Researcher: How does a binder grip a surface where acidic and basic side chains crowd together on loops, right beside hydrophobic ones? A charge that suits one neighbour may repel the next. The target is a SUKH-3 domain containing protein from Actinomycetes.

Its sequence is: MARVTDFSAEAKDALFAAGWTPGRRVDIADWCARLTESGVAVHDSAKAFLAEFGKISIEFSGKGISRAREAFSIDPSLCLGEEGRFFEWGQLIGKIIVPVGELDEGRSFLGIDEDGAIYLVVDWLGKFGSGCAGIESLVLGVAPETIYDSYPKS

The starting minibinder, 87 residues long, is: RKFVYLEDDEYEELLERGEKASDEEFPEVFKDFVNEKRKEKGEEPLSDEELDKAAERFRKDFAKYREYISEGGDKMNWLKMHRFRPV

The predicted pose of the binder on its target:
């Protein structure tokens, strides 16, 4: 459960404006059911993240710390049809990456692993950070660490 | 649904052409560029409606790019985050 002091003032202001407050909880049952039907192993870190931050959307533009700030939305339904991509990346790094949303109006997708690390998922794999630090990176526009710059060749 | 997809080097070239175009010129610059690249790849031409929608989407993205650059953003970081764009 995130606290106000887990975020910088700027990130906290953006999250409050988007409807986050400490102790926030949303119903995740439908998301968990659909993810499970698609073969996704929905771990506790994903459930906790979705329960607190699910349905949050933030619209941004302009310069962030090390990249452009881009709009993002926490909604696993936006990843429908992309579950295989998350599975493949998870297999490559030895993690279970659960789909949780999108960045830049669907240019890329967001995932979370069992340790709470938040990933950029597309035809390359980036890592924003774990827990509140990962959320901070999304809000403030910190470039993710590149884990793979392209799919490995088969 | 069909998307306008550009390779990284194609997207960089489009941004450079957009930097040189006026707002009035930009829609045609975009459409000519996309048609040229799709023809080179042997892809089906987009309909006029698809091109108009894609051109408007690129106009909005280009405005965000210019804002980013005007605020001191690094072009290479923009290109990295927008690679293999499904526009």

Modeller: Each side chain has to be judged for both charge and fit. All the structures and binding effects here are computed estimates that would need experiments to confirm them.

Researcher: Does E71Y in the binder leave binding intact?

Modeller: Yes, predicted binding is essentially untouched. Glu71, in helix 3, hydrogen-bonds to the backbone of target Lys63. Tyrosine keeps that bond, adds one to the target's Gly62 backbone and rests against Lys63, while binder Tyr68 loses its contact there. The gains and the loss may cancel. The start remains the working design.

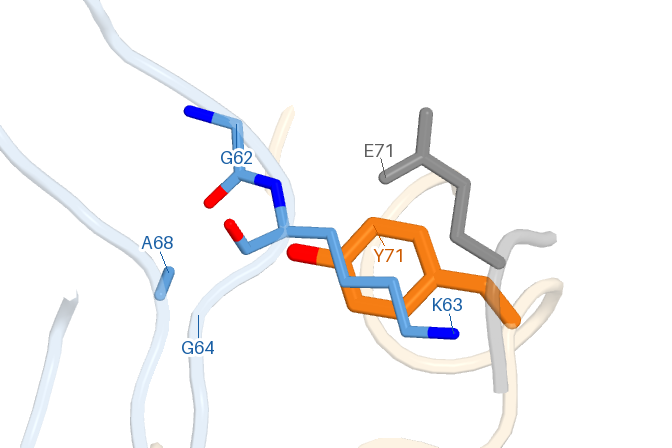
E71Y near target Gly62 and Lys63, with the old side chain gray, the new one orange and target residues blue. Throughout, dashed lines are the polar contacts of just the one model drawn; a bond that most other predictions lack is treated as absent in the text.

Researcher: How would N77E change the interaction with the target?

Modeller: It would be expected to weaken it. Asn77, in helix 4, hydrogen-bonds to the backbone of target Ser66. Glutamate instead forms a salt bridge with target Lys63, the binder shifts, and its Lys64 loses salt bridges to target Glu70 and Asp104. The new pairing seems to cost more than it brings, so Asn77 stays.

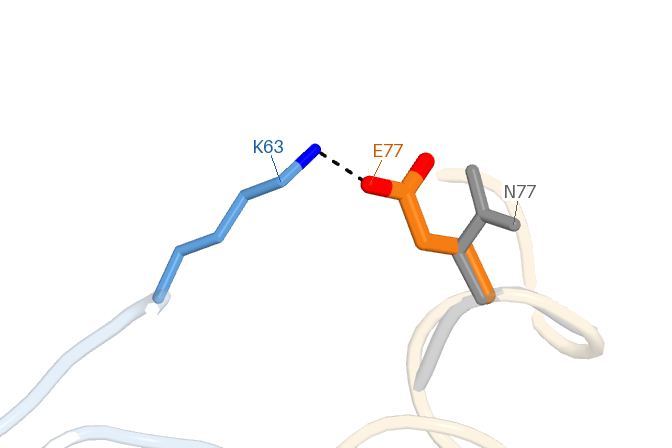
N77E beside target Lys63, with the old binder laid onto the new pose.

Researcher: Does F84V hurt binding?

Modeller: No, it is predicted to help. Phe84, in strand 2, lies against target Asp123. Valine contacts target Val122 and makes a backbone hydrogen bond with target Arg107, while binder Lys80 gains a salt bridge to target Asp149. A compact, beta-branched residue suits a strand and may let the backbones approach. F84V enters the working design.

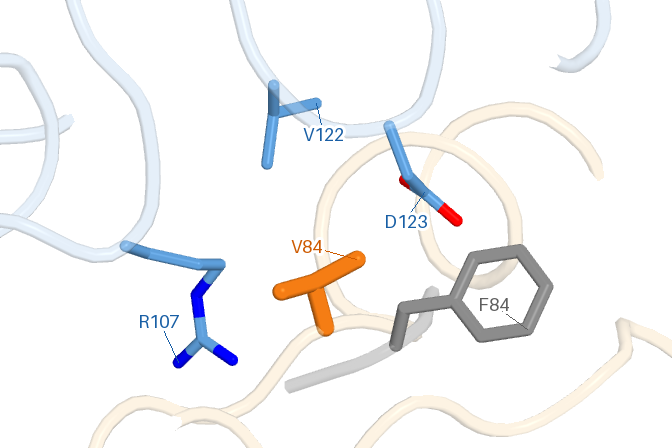
F84V with target Arg107, Val122 and Asp123.

Researcher: I'm worried D61N+H82K might wreck binding. Should I be?

Modeller: No, the pair should enhance it, by the predictions. In helix 4, His82 hydrogen-bonds to target Glu70, whereas lysine forms salt bridges with both Glu70 and Asp104, despite sitting near the target's positive Arg107. In helix 3, Asn61 gives up aspartate's salt bridge to Arg107 but also its unfavorable closeness to Asp104. Lysine reaching both acids is a plausible source of the gain, though neither change appears alone. Both carry forward.

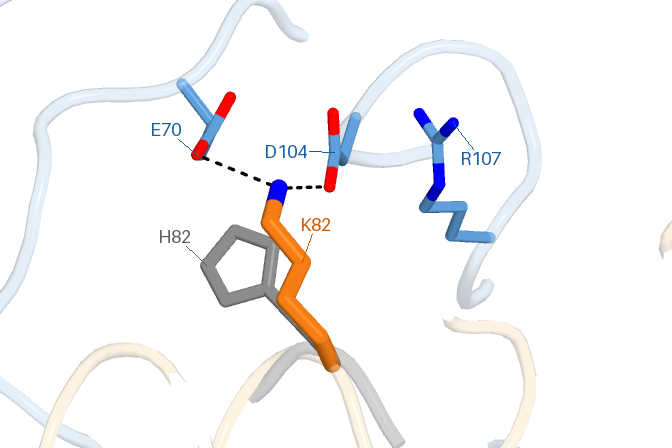
H82K among target Glu70, Asp104 and Arg107.

Researcher: Is the K80R variant a gain or a loss for binding, in your view?

Modeller: Seemingly neither; it is a computed wash. Lys80, in helix 4, leans on target Trp124 and hydrogen-bonds to target Thr146. Arginine keeps the charge but only grazes Trp124, suggesting that those particular contacts are dispensable. The working design keeps lysine.

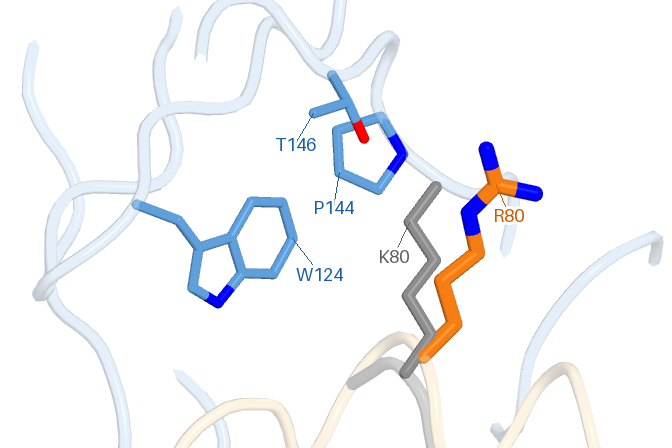
K80R near target Trp124, Pro144 and Thr146.

Researcher: Does Y68W disrupt the binder's association with the target?

Modeller: Yes, modelled association is severely disrupted. Tyr68, in helix 3, nestles against the target loop bearing Lys63, Arg67 and Ala68. Tryptophan touches these and Ser66 too, but neighbouring binder Glu67 loses its hold on target Ser61. The larger ring may fit only by disturbing its surroundings. Tyr68 stays.

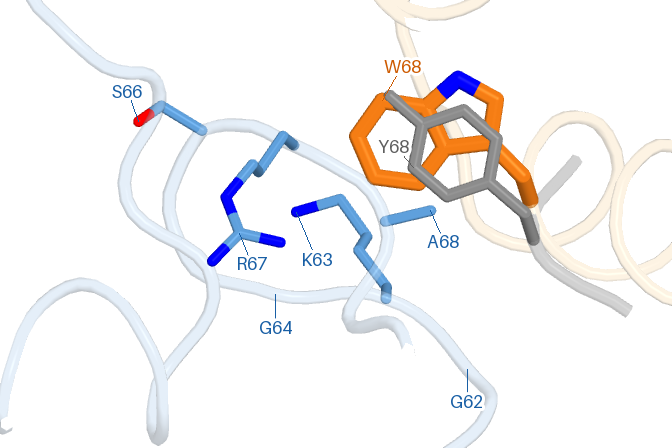
Y68W against target Lys63, Ser66, Arg67 and Ala68.

Researcher: Does E67F leave binding intact?

Modeller: No, it greatly impairs predicted binding. Glu67, in helix 3, hydrogen-bonds to target Ser61 and touches both Ser61 and Gly62. Phenylalanine still meets Ser61 but cannot make that bond. Binder Tyr68 also loses contact with target Arg67, and binder Glu71 its bond to the target's Lys63 backbone, so the helix probably sits less well along this loop. Glu67 is retained.

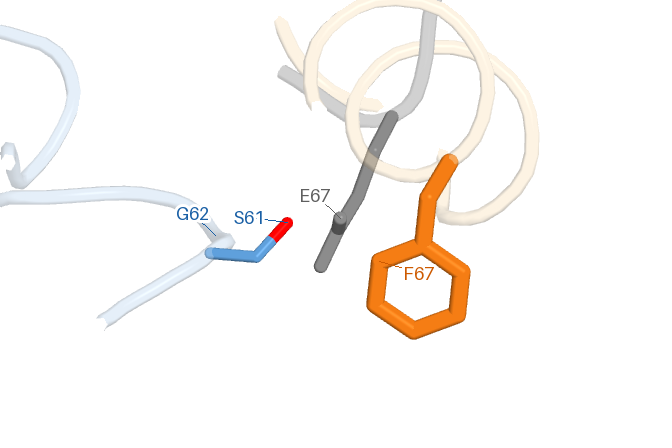
E67F beside target Ser61 and Gly62.

Researcher: How would N61D+L79I change the interaction?

Modeller: It would strengthen it, according to the predictions. Asn61 hardly reaches the target, and returning to aspartate restores the salt bridge to target Arg107. Position 79, in helix 4, has no lasting target contact with either side chain. The binder also shifts, bringing its Arg1 to target Glu82, Gly106 and Phe109. The salt bridge is a tempting explanation, but its share cannot be separated from that of L79I. Both join the working design.

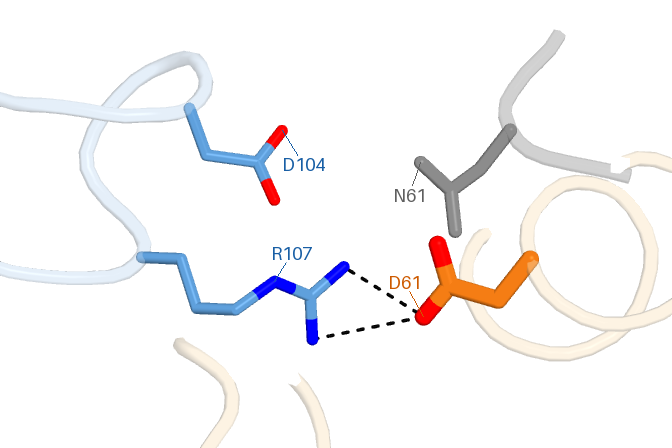
N61D with target Asp104 and Arg107.

Researcher: Does G72D+V84Y hurt binding?

Modeller: Yes, computed binding suffers badly. Binder loop position 72 only brushes target Lys63 before and after. Tyr84 lies against target Arg107 and Val122 but loses valine's backbone hydrogen bond to Arg107. Phenylalanine lacks that bond too, so an aromatic ring may hold the strand away, although replacing a flexible glycine could also cost something. Neither change is kept.

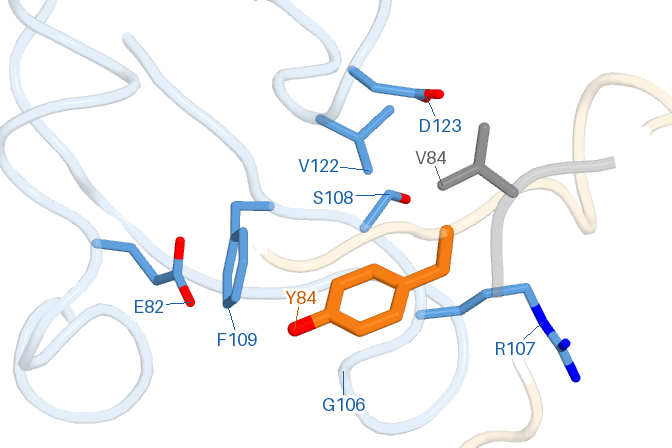
V84Y near target Arg107, Phe109, Val122 and Asp123.

Researcher: Should I worry that F3T+Y68Q might wreck binding?

Modeller: Yes, binding is predicted to worsen sharply. Phe3, in strand 1, contacts target Arg85, Arg107, Phe109 and Val122, and threonine holds none of them. Gln68 hydrogen-bonds to the target's Gly64 backbone and still touches Arg67, but gives up tyrosine's packing against Lys63 and Ala68. Losing either broad aromatic surface could explain the drop. The working design keeps both rings.

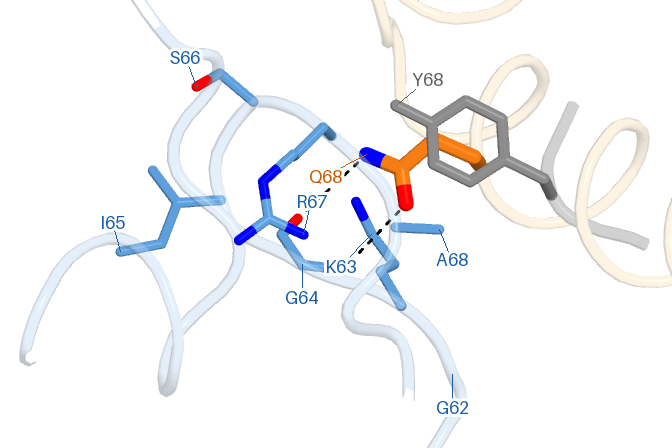
Y68Q along target Lys63, Gly64, Arg67 and Ala68.

Researcher: Would you call the binder's R85V variant a gain or a loss?

Modeller: A predicted gain. The binder's Arg85, in strand 2, presses against target Arg107, placing positive charges together. Valine makes little contact there, so relief of repulsion is the likely benefit. Binder Arg57 also gains a salt bridge to target Asp104, and binder Tyr5 a hydrogen bond to the target's own Arg85. R85V carries forward.

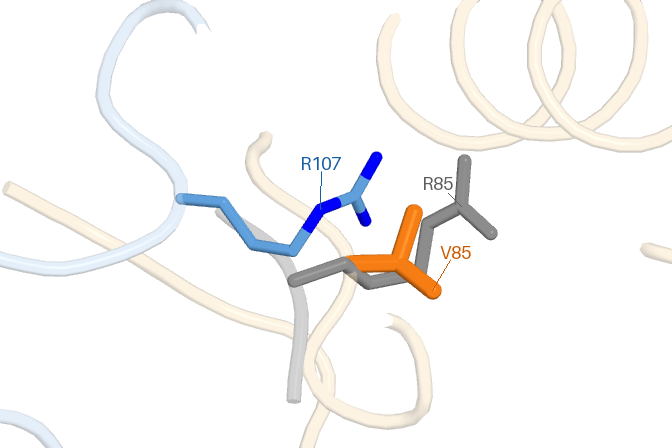
R85V beside target Arg107.

Researcher: Does E7S+N77R disrupt association with the target?

Modeller: No, modelled association is about the same. Binder loop position 7 makes no stable target contact either way. Arg77 trades asparagine's bond to the target's Ser66 backbone for packing against target Arg67 and Ala143. That bond thus looks replaceable, and glutamate's poorer showing here may owe more to its charge or the accompanying shift. The working design stays as it is.

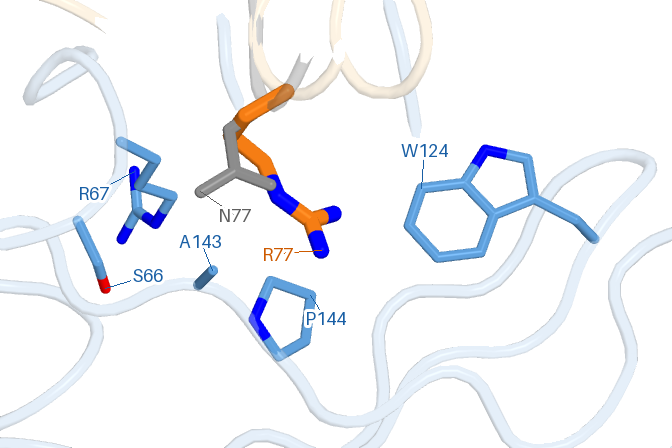
N77R near target Ser66, Arg67 and Ala143.

Researcher: Does Y5F+E7D leave binding intact?

Modeller: Yes, it is predicted to be essentially untouched. Without the hydroxyl, position 5 in strand 1 loses its hydrogen bond to target Arg85, but the ring still rests on target Asp123. Binder Asp7, like glutamate, finds no steady partner on the target. The hydroxyl appears to add little, and neither change is adopted.

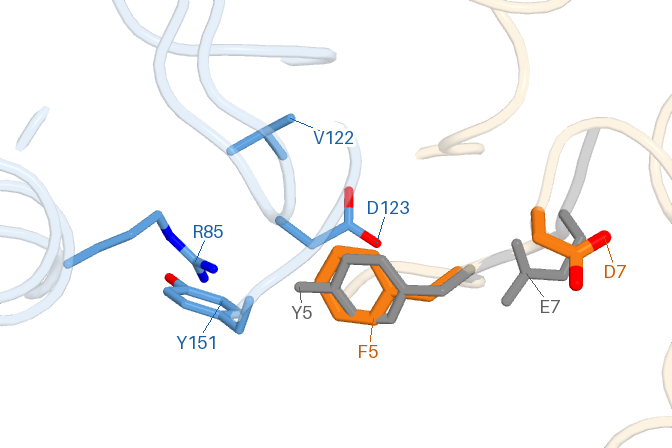
Y5F+E7D with target Arg85, Val122, Asp123 and Tyr151.

Researcher: How would E71G change the interaction?

Modeller: It likely wouldn't change it, going by the predictions. In the working design, Glu71 lies against target Lys63, which glycine scarcely reaches. With tyrosine also neutral, this side chain seems to matter little. Glu71 remains.

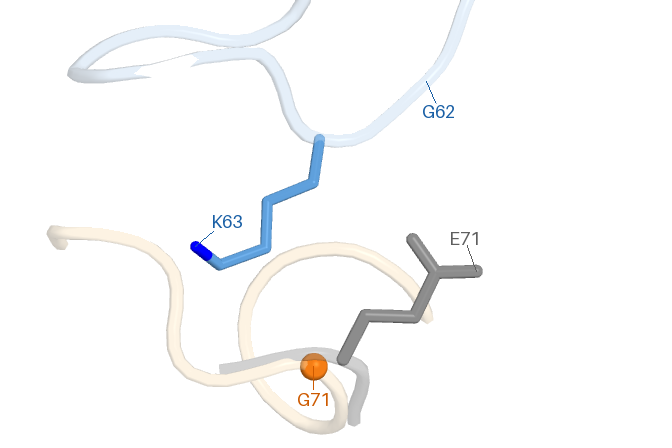
E71G beside target Gly62 and Lys63.

Researcher: Does Y5F+V84N hurt binding?

Modeller: No, computed binding is essentially unchanged. Binder Phe5 again lacks the bond to target Arg85, while touching target Asp123 and Ser150. Asn84 preserves valine's backbone bond to target Arg107 and contact with Val122, and adds a hydrogen bond to Asp123. Modest size and backbone pairing may count for more here than hydrophobicity. Tyr5 and Val84 stay.

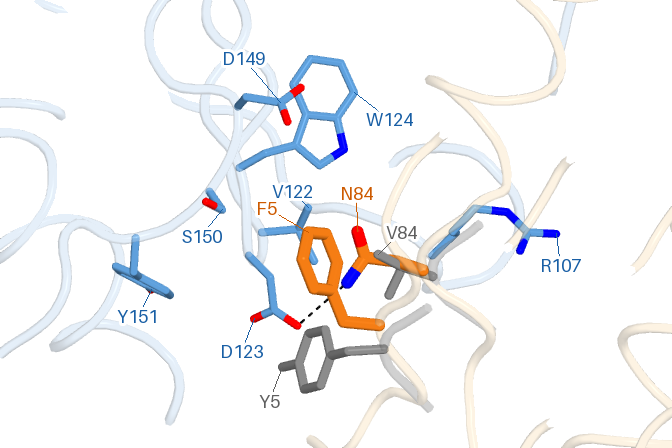
Y5F+V84N among target Arg107, Val122, Asp123 and Ser150.

Researcher: I'm worried D61F might wreck binding. Should I be?

Modeller: Yes, binding is predicted to become far worse. Phenylalanine replaces the salt bridge to target Arg107 with packing against target Asp104 and Arg107, and binder Tyr5 loses its target contacts. Asparagine also lacks the bridge yet appears in an improved variant, so part of the penalty probably comes from pushing a bulky nonpolar ring against charged groups. Asp61 is kept.

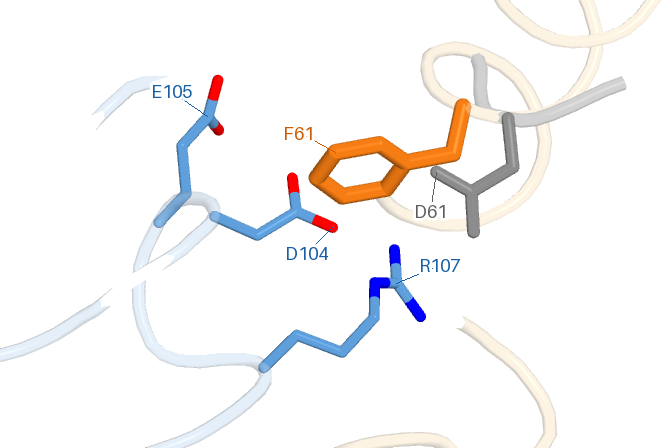
D61F against target Asp104, Glu105 and Arg107.

Researcher: Is D74G a gain or a loss, in your view?

Modeller: Seemingly neither, as modelled. Asp74 sits in a binder loop and only skims target Ser66, while glycine has no persistent contact. There is apparently little to lose, and the working design keeps aspartate.

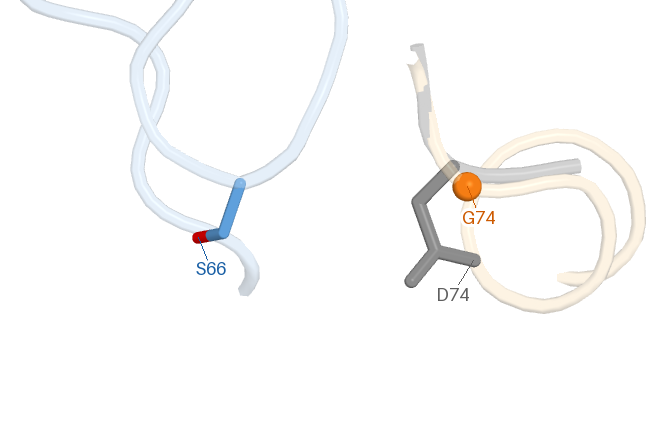
D74G near target Ser66.

Researcher: Which design comes out best overall?

Modeller: The working design carrying L79I+H82K+F84V+R85V, with position 61 back at its starting aspartate. Its predicted binding is far better than the start's, and its interface is modelled with confidence.

Its sequence is: RKFVYLEDDEYEELLERGEKASDEEFPEVFKDFVNEKRKEKGEEPLSDEELDKAAERFRKDFAKYREYISEGGDKMNWIKMKRVVPV

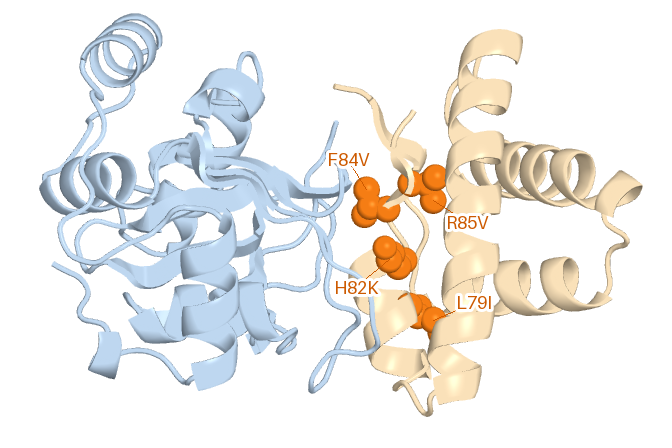
The whole final complex, with the target pale blue, the binder pale orange and the side chains that differ from the start as orange spheres.

Researcher: So what does this target want from a binder?

Modeller: The predictions favor closely matched charges around target Arg107: aspartate at binder position 61 to pair with it, lysine at 82 to reach target Glu70 and Asp104, and an uncharged residue such as valine at 85. At binder position 84 they favor a compact side chain, valine or asparagine, compatible with the backbone bond to Arg107.

Along the target stretch from Ser61 to Ala68, they favor keeping binder Glu67 and Tyr68. Binder Phe3 covers target Arg107 and Phe109, though its value, like that of Lys82, is inferred from a paired change. Binder Met81 sits against target Leu120, Trp124 and Pro144, but no variant probes it. Binder positions 5, 7, 71, 74 and 80 tolerate the alternatives considered.

In the binder, the predictions argue against phenylalanine at 61 or 67, tryptophan at 68, glutamate at 77, arginine at 85 and, probably, any aromatic ring at 84. Extra contact seems to be a poor trade here when it displaces a well-placed polar interaction.